Student: The target is a bacterial lysozyme inhibitor LprI-like N-terminal domain-containing protein: MNKPLATALLATSSLLLADGALAADACGTPRNAFDSVYCRSGEFSQADRELNQQFGTLRKHLNDGQKTLLKKSQIAWIKERDAACSESKDNGYFVNLDCATEKTRQRLDFLRERERECLSTGCVDAKL

The starting design is a 65-residue minibinder: MTDQEVFEELERKFYKALEEQGSGELVYLLPELMEEFRRKRAEMKDPEAKEILDPFLHVYDTFRR

Modelled complex:
Amino acid sequence: MNKPLATALLATSSLLLADGALAADACGTPRNAFDSVYCRSGEFSQADRELNQQFGTLRKHLNDGQKTLLKKSQIAWIKERDAACSESKDNGYFVNLDCATEKTRQRLDFLRERERECLSTGCVDAKL
Amino acid sequence: MTDQEVFEELERKFYKALEEQGSGELVYLLPELMEEFRRKRAEMKDPEAKEILDPFLHVYDTFRR
């Protein structure tokens, strides 16, 4: 029976529905592309708010020299995220919101680990 | 114009810009349209309608720097 490879992928897709789809797509079943972008934009906005809050919290443990190091690394990280997750084209910008959200959550975890160090063995300048 | 009519006009323009530039996984943020979202948001009276626009404007403001 010459069926498209899509039929074989449907059997594999049932495993994704059990675990991966629910974990990877908190937006559920959007009605259209606008609603999909709305939901993904909301996911990014939440991650960005949490990151900004954590950045502020971490700074409270830092002296002026350490604040300068952290600011520089944060600016560098922002440039890396933007380069990886966005592209200028024509008069606008393409943004991969899933990319941006994942990178933001990874940076949030990084800053949380830096705070845990500051509260225990001490802040390490080279890690900021 | 009612807030619903304003929202529907912005949604239509967003769709048109996205389809003309076309990528299924990417969001296309056109500055002229996003600034129109901002202006129309300021004119809206319904807080719920305004909140729908906020995530779009947040992404735009984040990546235009």

How does it sit?

Tutor: The structures and binding changes here are computed predictions, not observations. The binder's first helix lies against target A33, F34 and V37. Its strand pairs with a target strand, through backbone hydrogen bonds from binder V27 and L29 to target V95 and Y93. Its third helix runs along the target helix bearing Y38, S41 and F44. This design is our first reference, and only a variant that ranks higher replaces it.

Student: Binder V27 also touches target V37 and L97. How should the V27A variant rank?

Tutor: Level with the reference in predicted binding. Alanine loses V37 but keeps L97 and the backbone bond to target V95, which may be what matters most here.

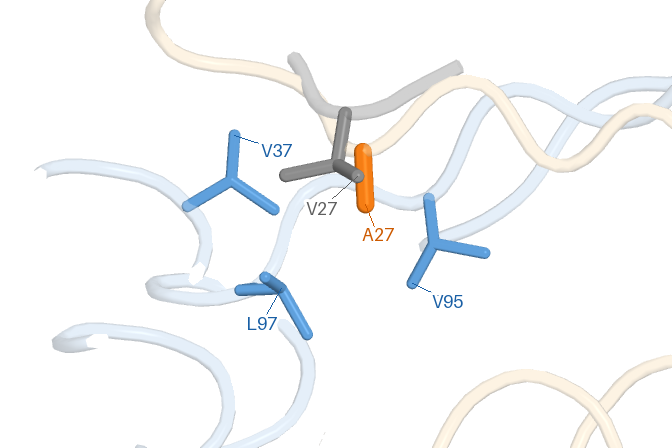
V27A near target V37, V95 and L97, with the old side chain gray, the new one orange and target residues blue. Throughout, dashed lines are the polar contacts of just the one model drawn; the text follows the consensus of the predictions, so the two can differ.

Student: Binder P55 rests against target Y38, S41 and G42. What is the effect of P55R?

Tutor: Neutral: modelled binding is unaltered. Arginine keeps Y38 and G42 and hydrogen-bonds to the Y38 backbone, perhaps making up for the lost S41 contact.

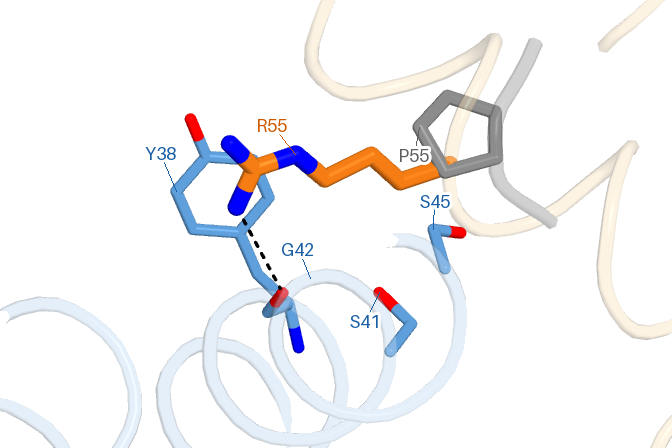
P55R near target Y38, S41, G42 and S45.

Student: Binder F63 nestles among target F44, D82, S86, V95 and A100. Is F63S a neutral swap?

Tutor: No, it is predicted to be detrimental. Serine touches only target Y93, and is probably too small and polar to fill the ring's largely hydrophobic site.

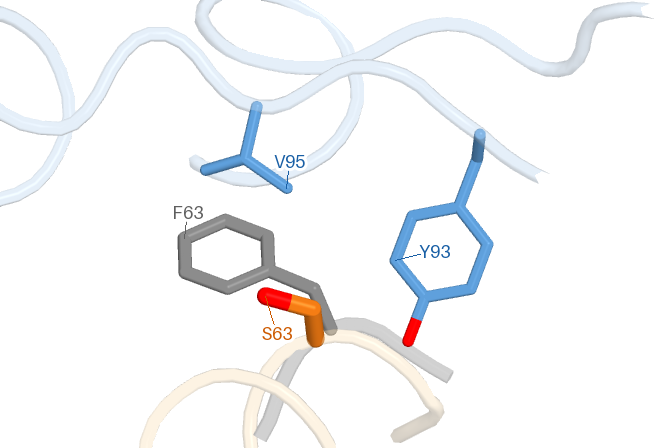
F63S near target Y93 and V95.

Student: Binder H58 touches target F44 and S45 and hydrogen-bonds to D48. Would H58R loosen the hold?

Tutor: No, the computed hold is about the same. Arginine forms a salt bridge with target D48, but loses F44 and approaches the target's positive R49, so the effects may cancel.

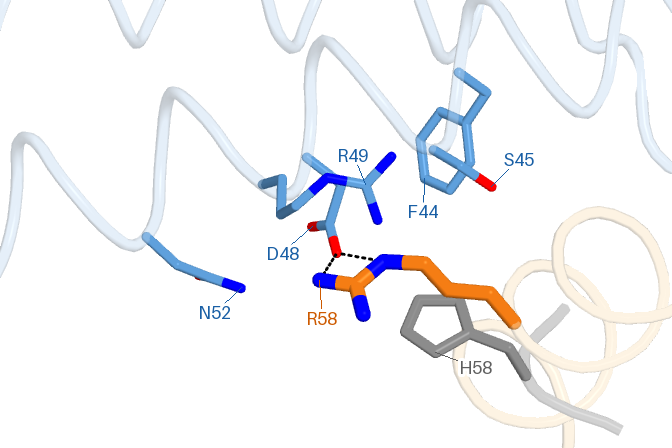
H58R near target F44, S45, D48 and R49.

Student: Binder I52 leans on target Y38. Does I52F improve, impair or maintain binding?

Tutor: It is expected to maintain it. The ring reaches target F34 as well, while binder Y15 loses target A33, possibly an even trade.

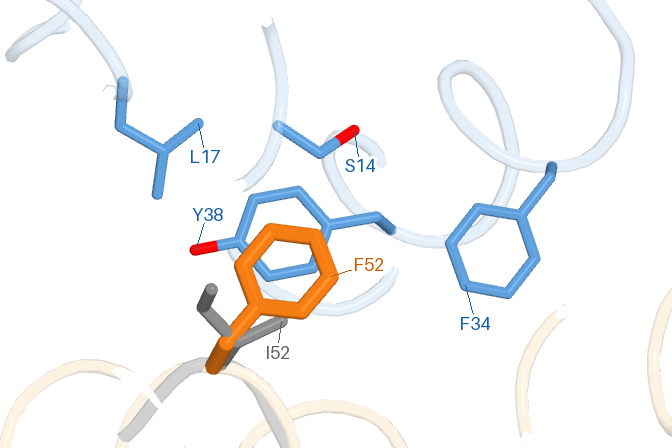
I52F near target S14, L17, F34 and Y38.

Student: Binder L29 makes only its backbone bond to target Y93. Where does L29F rank?

Tutor: Far above the reference in predicted binding, so it becomes the new reference. Phenylalanine keeps the bond and packs against target V95. Binder L26 also reaches V95, and binder P31 meets target G92 and Y93, though binder Y28 loses two hydrogen bonds and its Y93 contact. The larger side chain probably adds hydrophobic packing beside the paired strands.

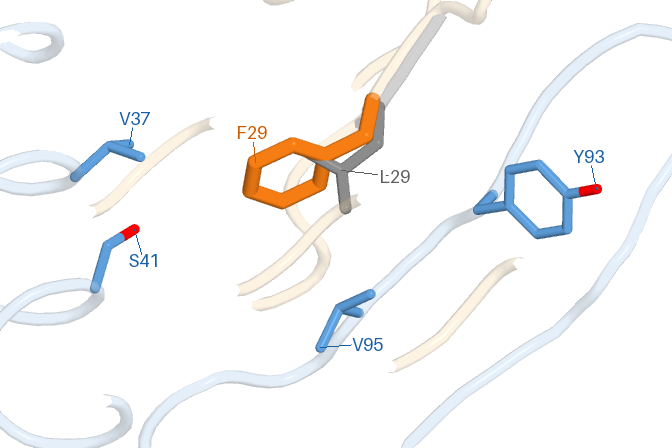
L29F near target V37, S41, Y93 and V95.

Student: Binder E48, in the third helix, only grazes target L9. What does E48Y do?

Tutor: It leaves predicted binding unaltered. Tyrosine finds no lasting contact, so its ring seems to have nothing to work with.

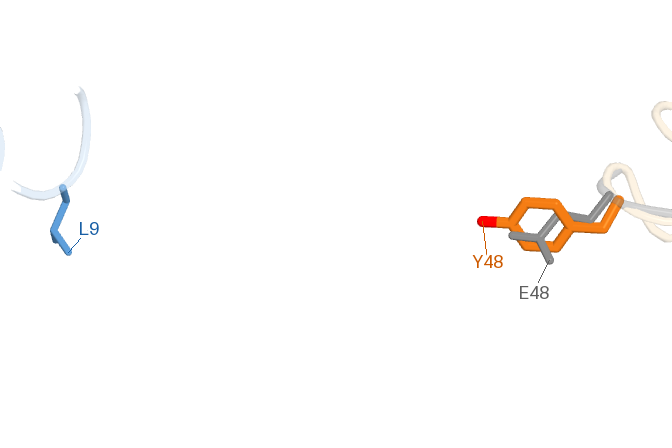
E48Y near target L9.

Student: Binder F56 sits against target F34, V37 and Y38. Is F56V neutral?

Tutor: No, modelled binding suffers. Valine merely brushes target Y38 and S41, and is probably too short to cover this hydrophobic patch. A new backbone hydrogen bond from binder R64 to target Y93 apparently cannot compensate.

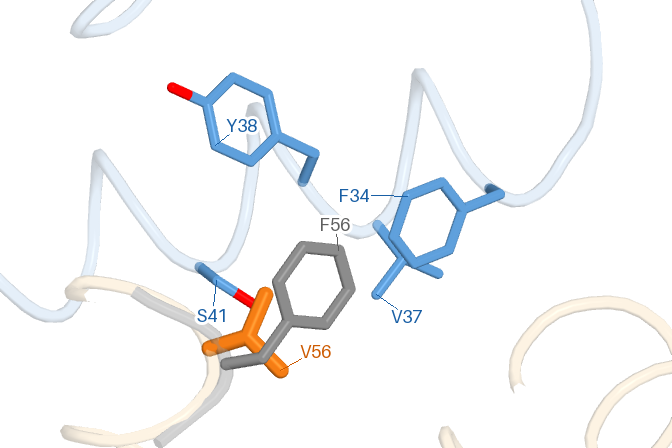
F56V near target F34, V37, Y38 and S41.

Student: Binder D46, in a loop, scarcely reaches target L5. Would D46H loosen the hold?

Tutor: No, the predicted hold is unchanged. Histidine has no steady target partner, which suggests this position lies outside the working interface.

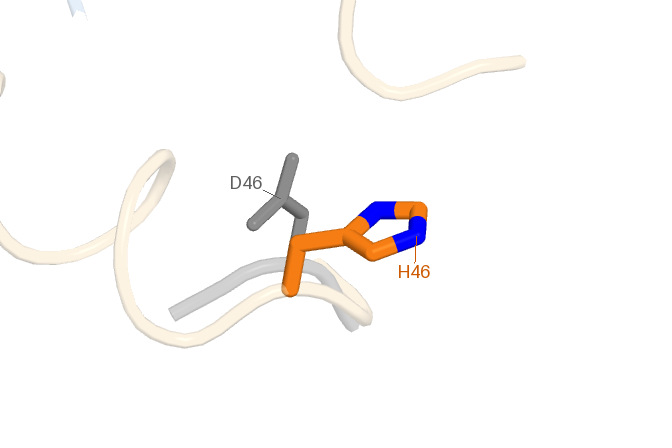
D46H, with no target residue close enough to draw.

Student: Binder E32, in the second helix, just skims target N91. What is your estimate for E32D?

Tutor: It is expected to maintain binding. The shorter acid makes no stable contact, but there is little to lose.

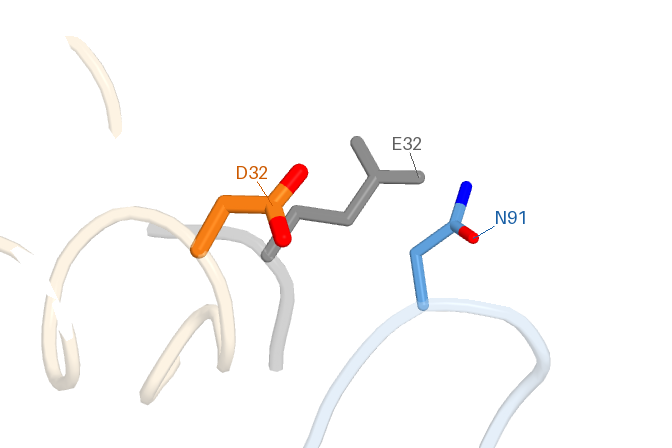
E32D near target N91.

Student: Binder V59 now touches target S41, V95 and L97. How does V59E rank?

Tutor: Far below the reference in predicted binding. The variant cannot be placed reliably on the target, so its contacts are unknown. A likely cause is the cost of burying a charge against the target's nonpolar V95 and L97.

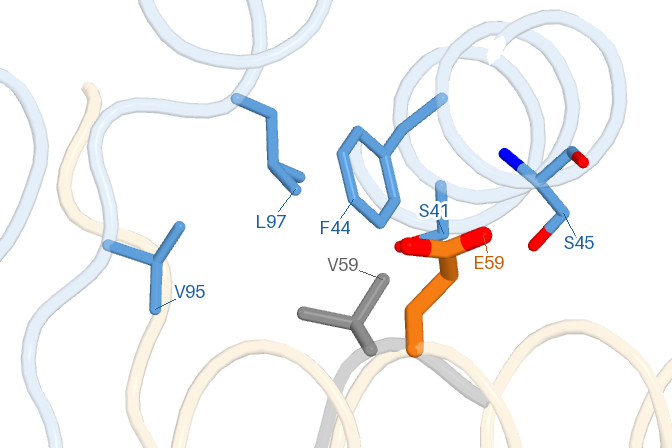
V59E laid onto the reference's pose, near target S41, F44, V95 and L97.

Student: Binder Y15, in the first helix, touches target A33. How would you characterise Y15L?

Tutor: Favourable: computed binding improves, and the swap joins F29 in the reference. Leucine contacts both target A33 and F34, and binder E11 gains a hydrogen bond to target N32. A compact hydrophobic side chain may fit this spot more closely.

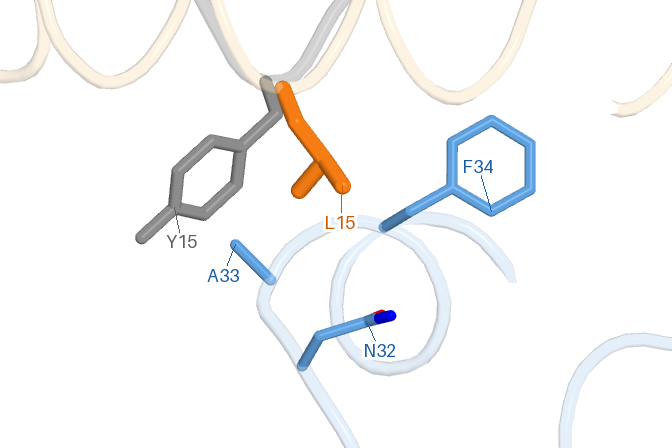
Y15L near target N32, A33 and F34.

Student: Binder F29 bonds to the backbone of target Y93 and lies against V95. Is F29L neutral in this reference?

Tutor: No, it is predicted to be detrimental, so F29 stays. Leucine keeps the backbone bond, but it loses target V95, as do binder L26 and V59. The hydrogen bond from binder E25 to target N96 goes too. The ring thus seems to support its neighbours' contacts as well as its own.

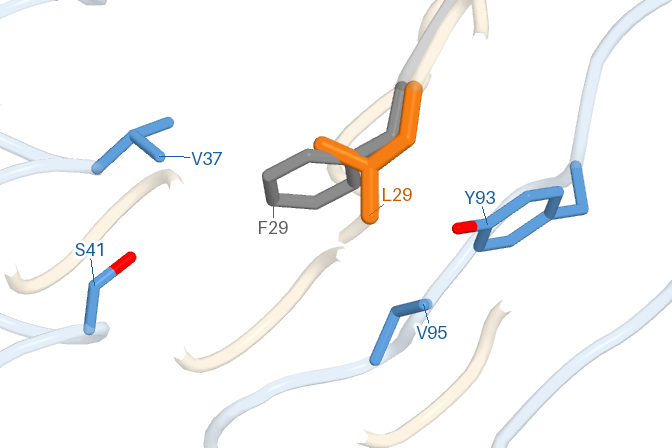
F29L near target V37, S41, Y93 and V95.

Student: Back to binder F56, against target F34, V37 and Y38. Would F56Y loosen the hold?

Tutor: No, the modelled hold is similar, and the reference keeps F56. Tyrosine retains all three contacts and hydrogen-bonds to the backbone of target F34, which gains binder F37 as a partner and loses binder F7. Set beside valine, this suggests that the ring's bulk counts and the hydroxyl adds little.

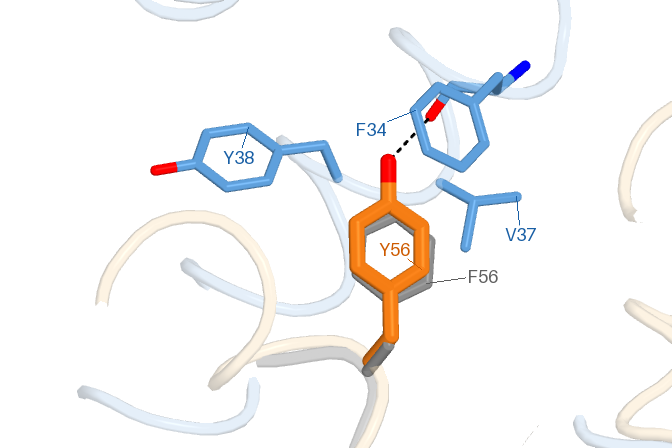
F56Y near target F34, V37 and Y38.

Student: Binder Y28 lies against target G92 and F94. Does Y28P improve, impair or maintain binding?

Tutor: It is predicted to improve it, and P28 enters the reference. Proline touches only target F94. Elsewhere, binder Q4 reaches target S14, binder F29 reaches target L97, and binder Q21 hydrogen-bonds to target N91, while binder P31 loses target N91 and Y93. Proline's own contact doesn't explain the gain, but its rigidity may hold the backbone in a useful shape.

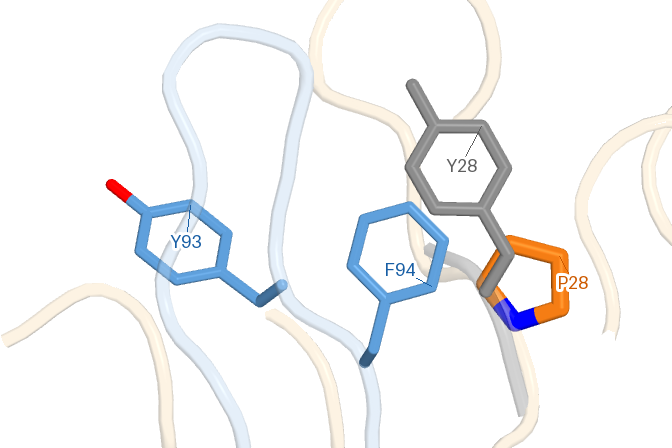
Y28P near target Y93 and F94.

Student: Binder L26, in the loop before the strand, touches target E87, F94, V95 and N96. Where does L26V rank?

Tutor: Level with the reference in predicted binding. Valine keeps only F94, binder Q4 loses target S14, and binder E25 nears the like-charged target D98. The contacts don't explain why this costs so little.

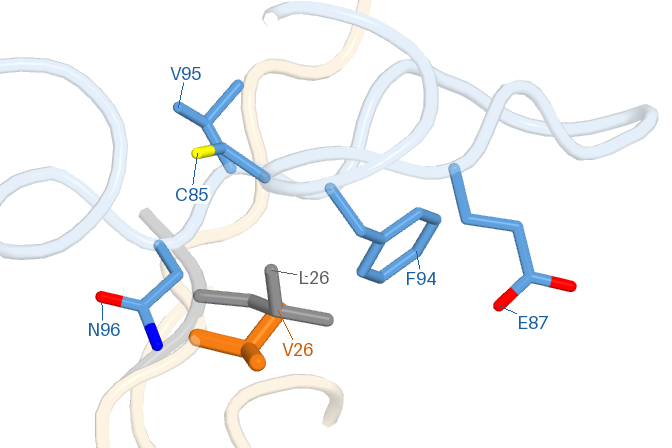
L26V near target E87, F94, V95 and N96.

Student: Binder L15 rests on target A33 and F34. What is the effect of L15P?

Tutor: Strongly unfavourable: predicted binding falls sharply. Proline hardly reaches F34, and binder Q4, F7 and E11 lose their contacts with target S14, F34 and N32, respectively. Lacking the amide hydrogen that helical bonding needs, proline probably distorts the first helix.

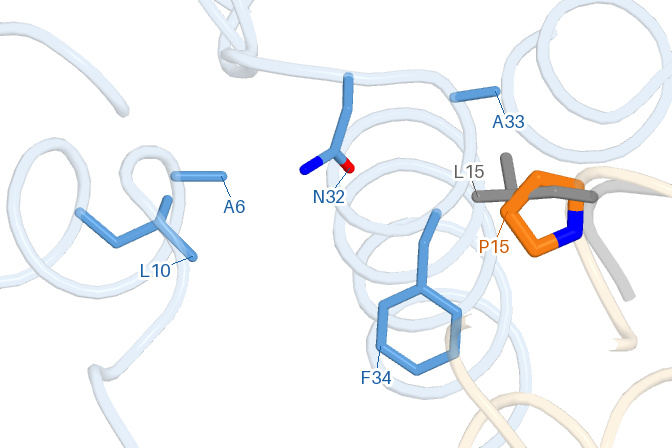
L15P near target N32, A33 and F34.

Student: Which design ranks best overall?

Tutor: The one carrying Y15L, Y28P and L29F: MTDQEVFEELERKFLKALEEQGSGELVPFLPELMEEFRRKRAEMKDPEAKEILDPFLHVYDTFRR

Its predicted binding is far better than the start's, and its interface is modelled with confidence.

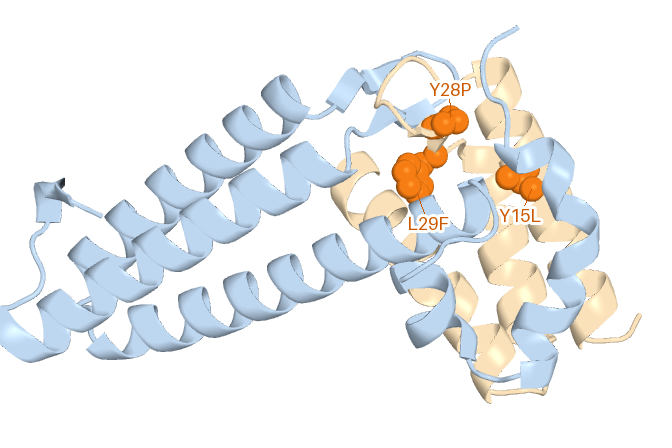
The final complex, with the target pale blue, the binder pale orange and the side chains changed by Y15L, Y28P and L29F as orange spheres.

Student: So what does this target want from a binder?

Tutor: The predictions favour hydrophobic packing around a paired strand. On the binder's strand, that means backbone bonds from positions 27 and 29, proline between them, and phenylalanine at 29 against target V95 and L97. In the first helix, they favour leucine at 15 against target A33 and F34. In the third, they favour phenylalanine or tyrosine at 56 over target F34, V37 and Y38, a nonpolar valine at 59, and phenylalanine at 63 between target F44 and V95.

They argue against shrinking binder positions 29, 56 or 63, putting an acid at 59, or placing proline in the helix at 15. The swaps tried at binder 26, 27, 32, 46, 48, 52, 55 and 58 make little predicted difference, even when they add a hydrogen bond or salt bridge.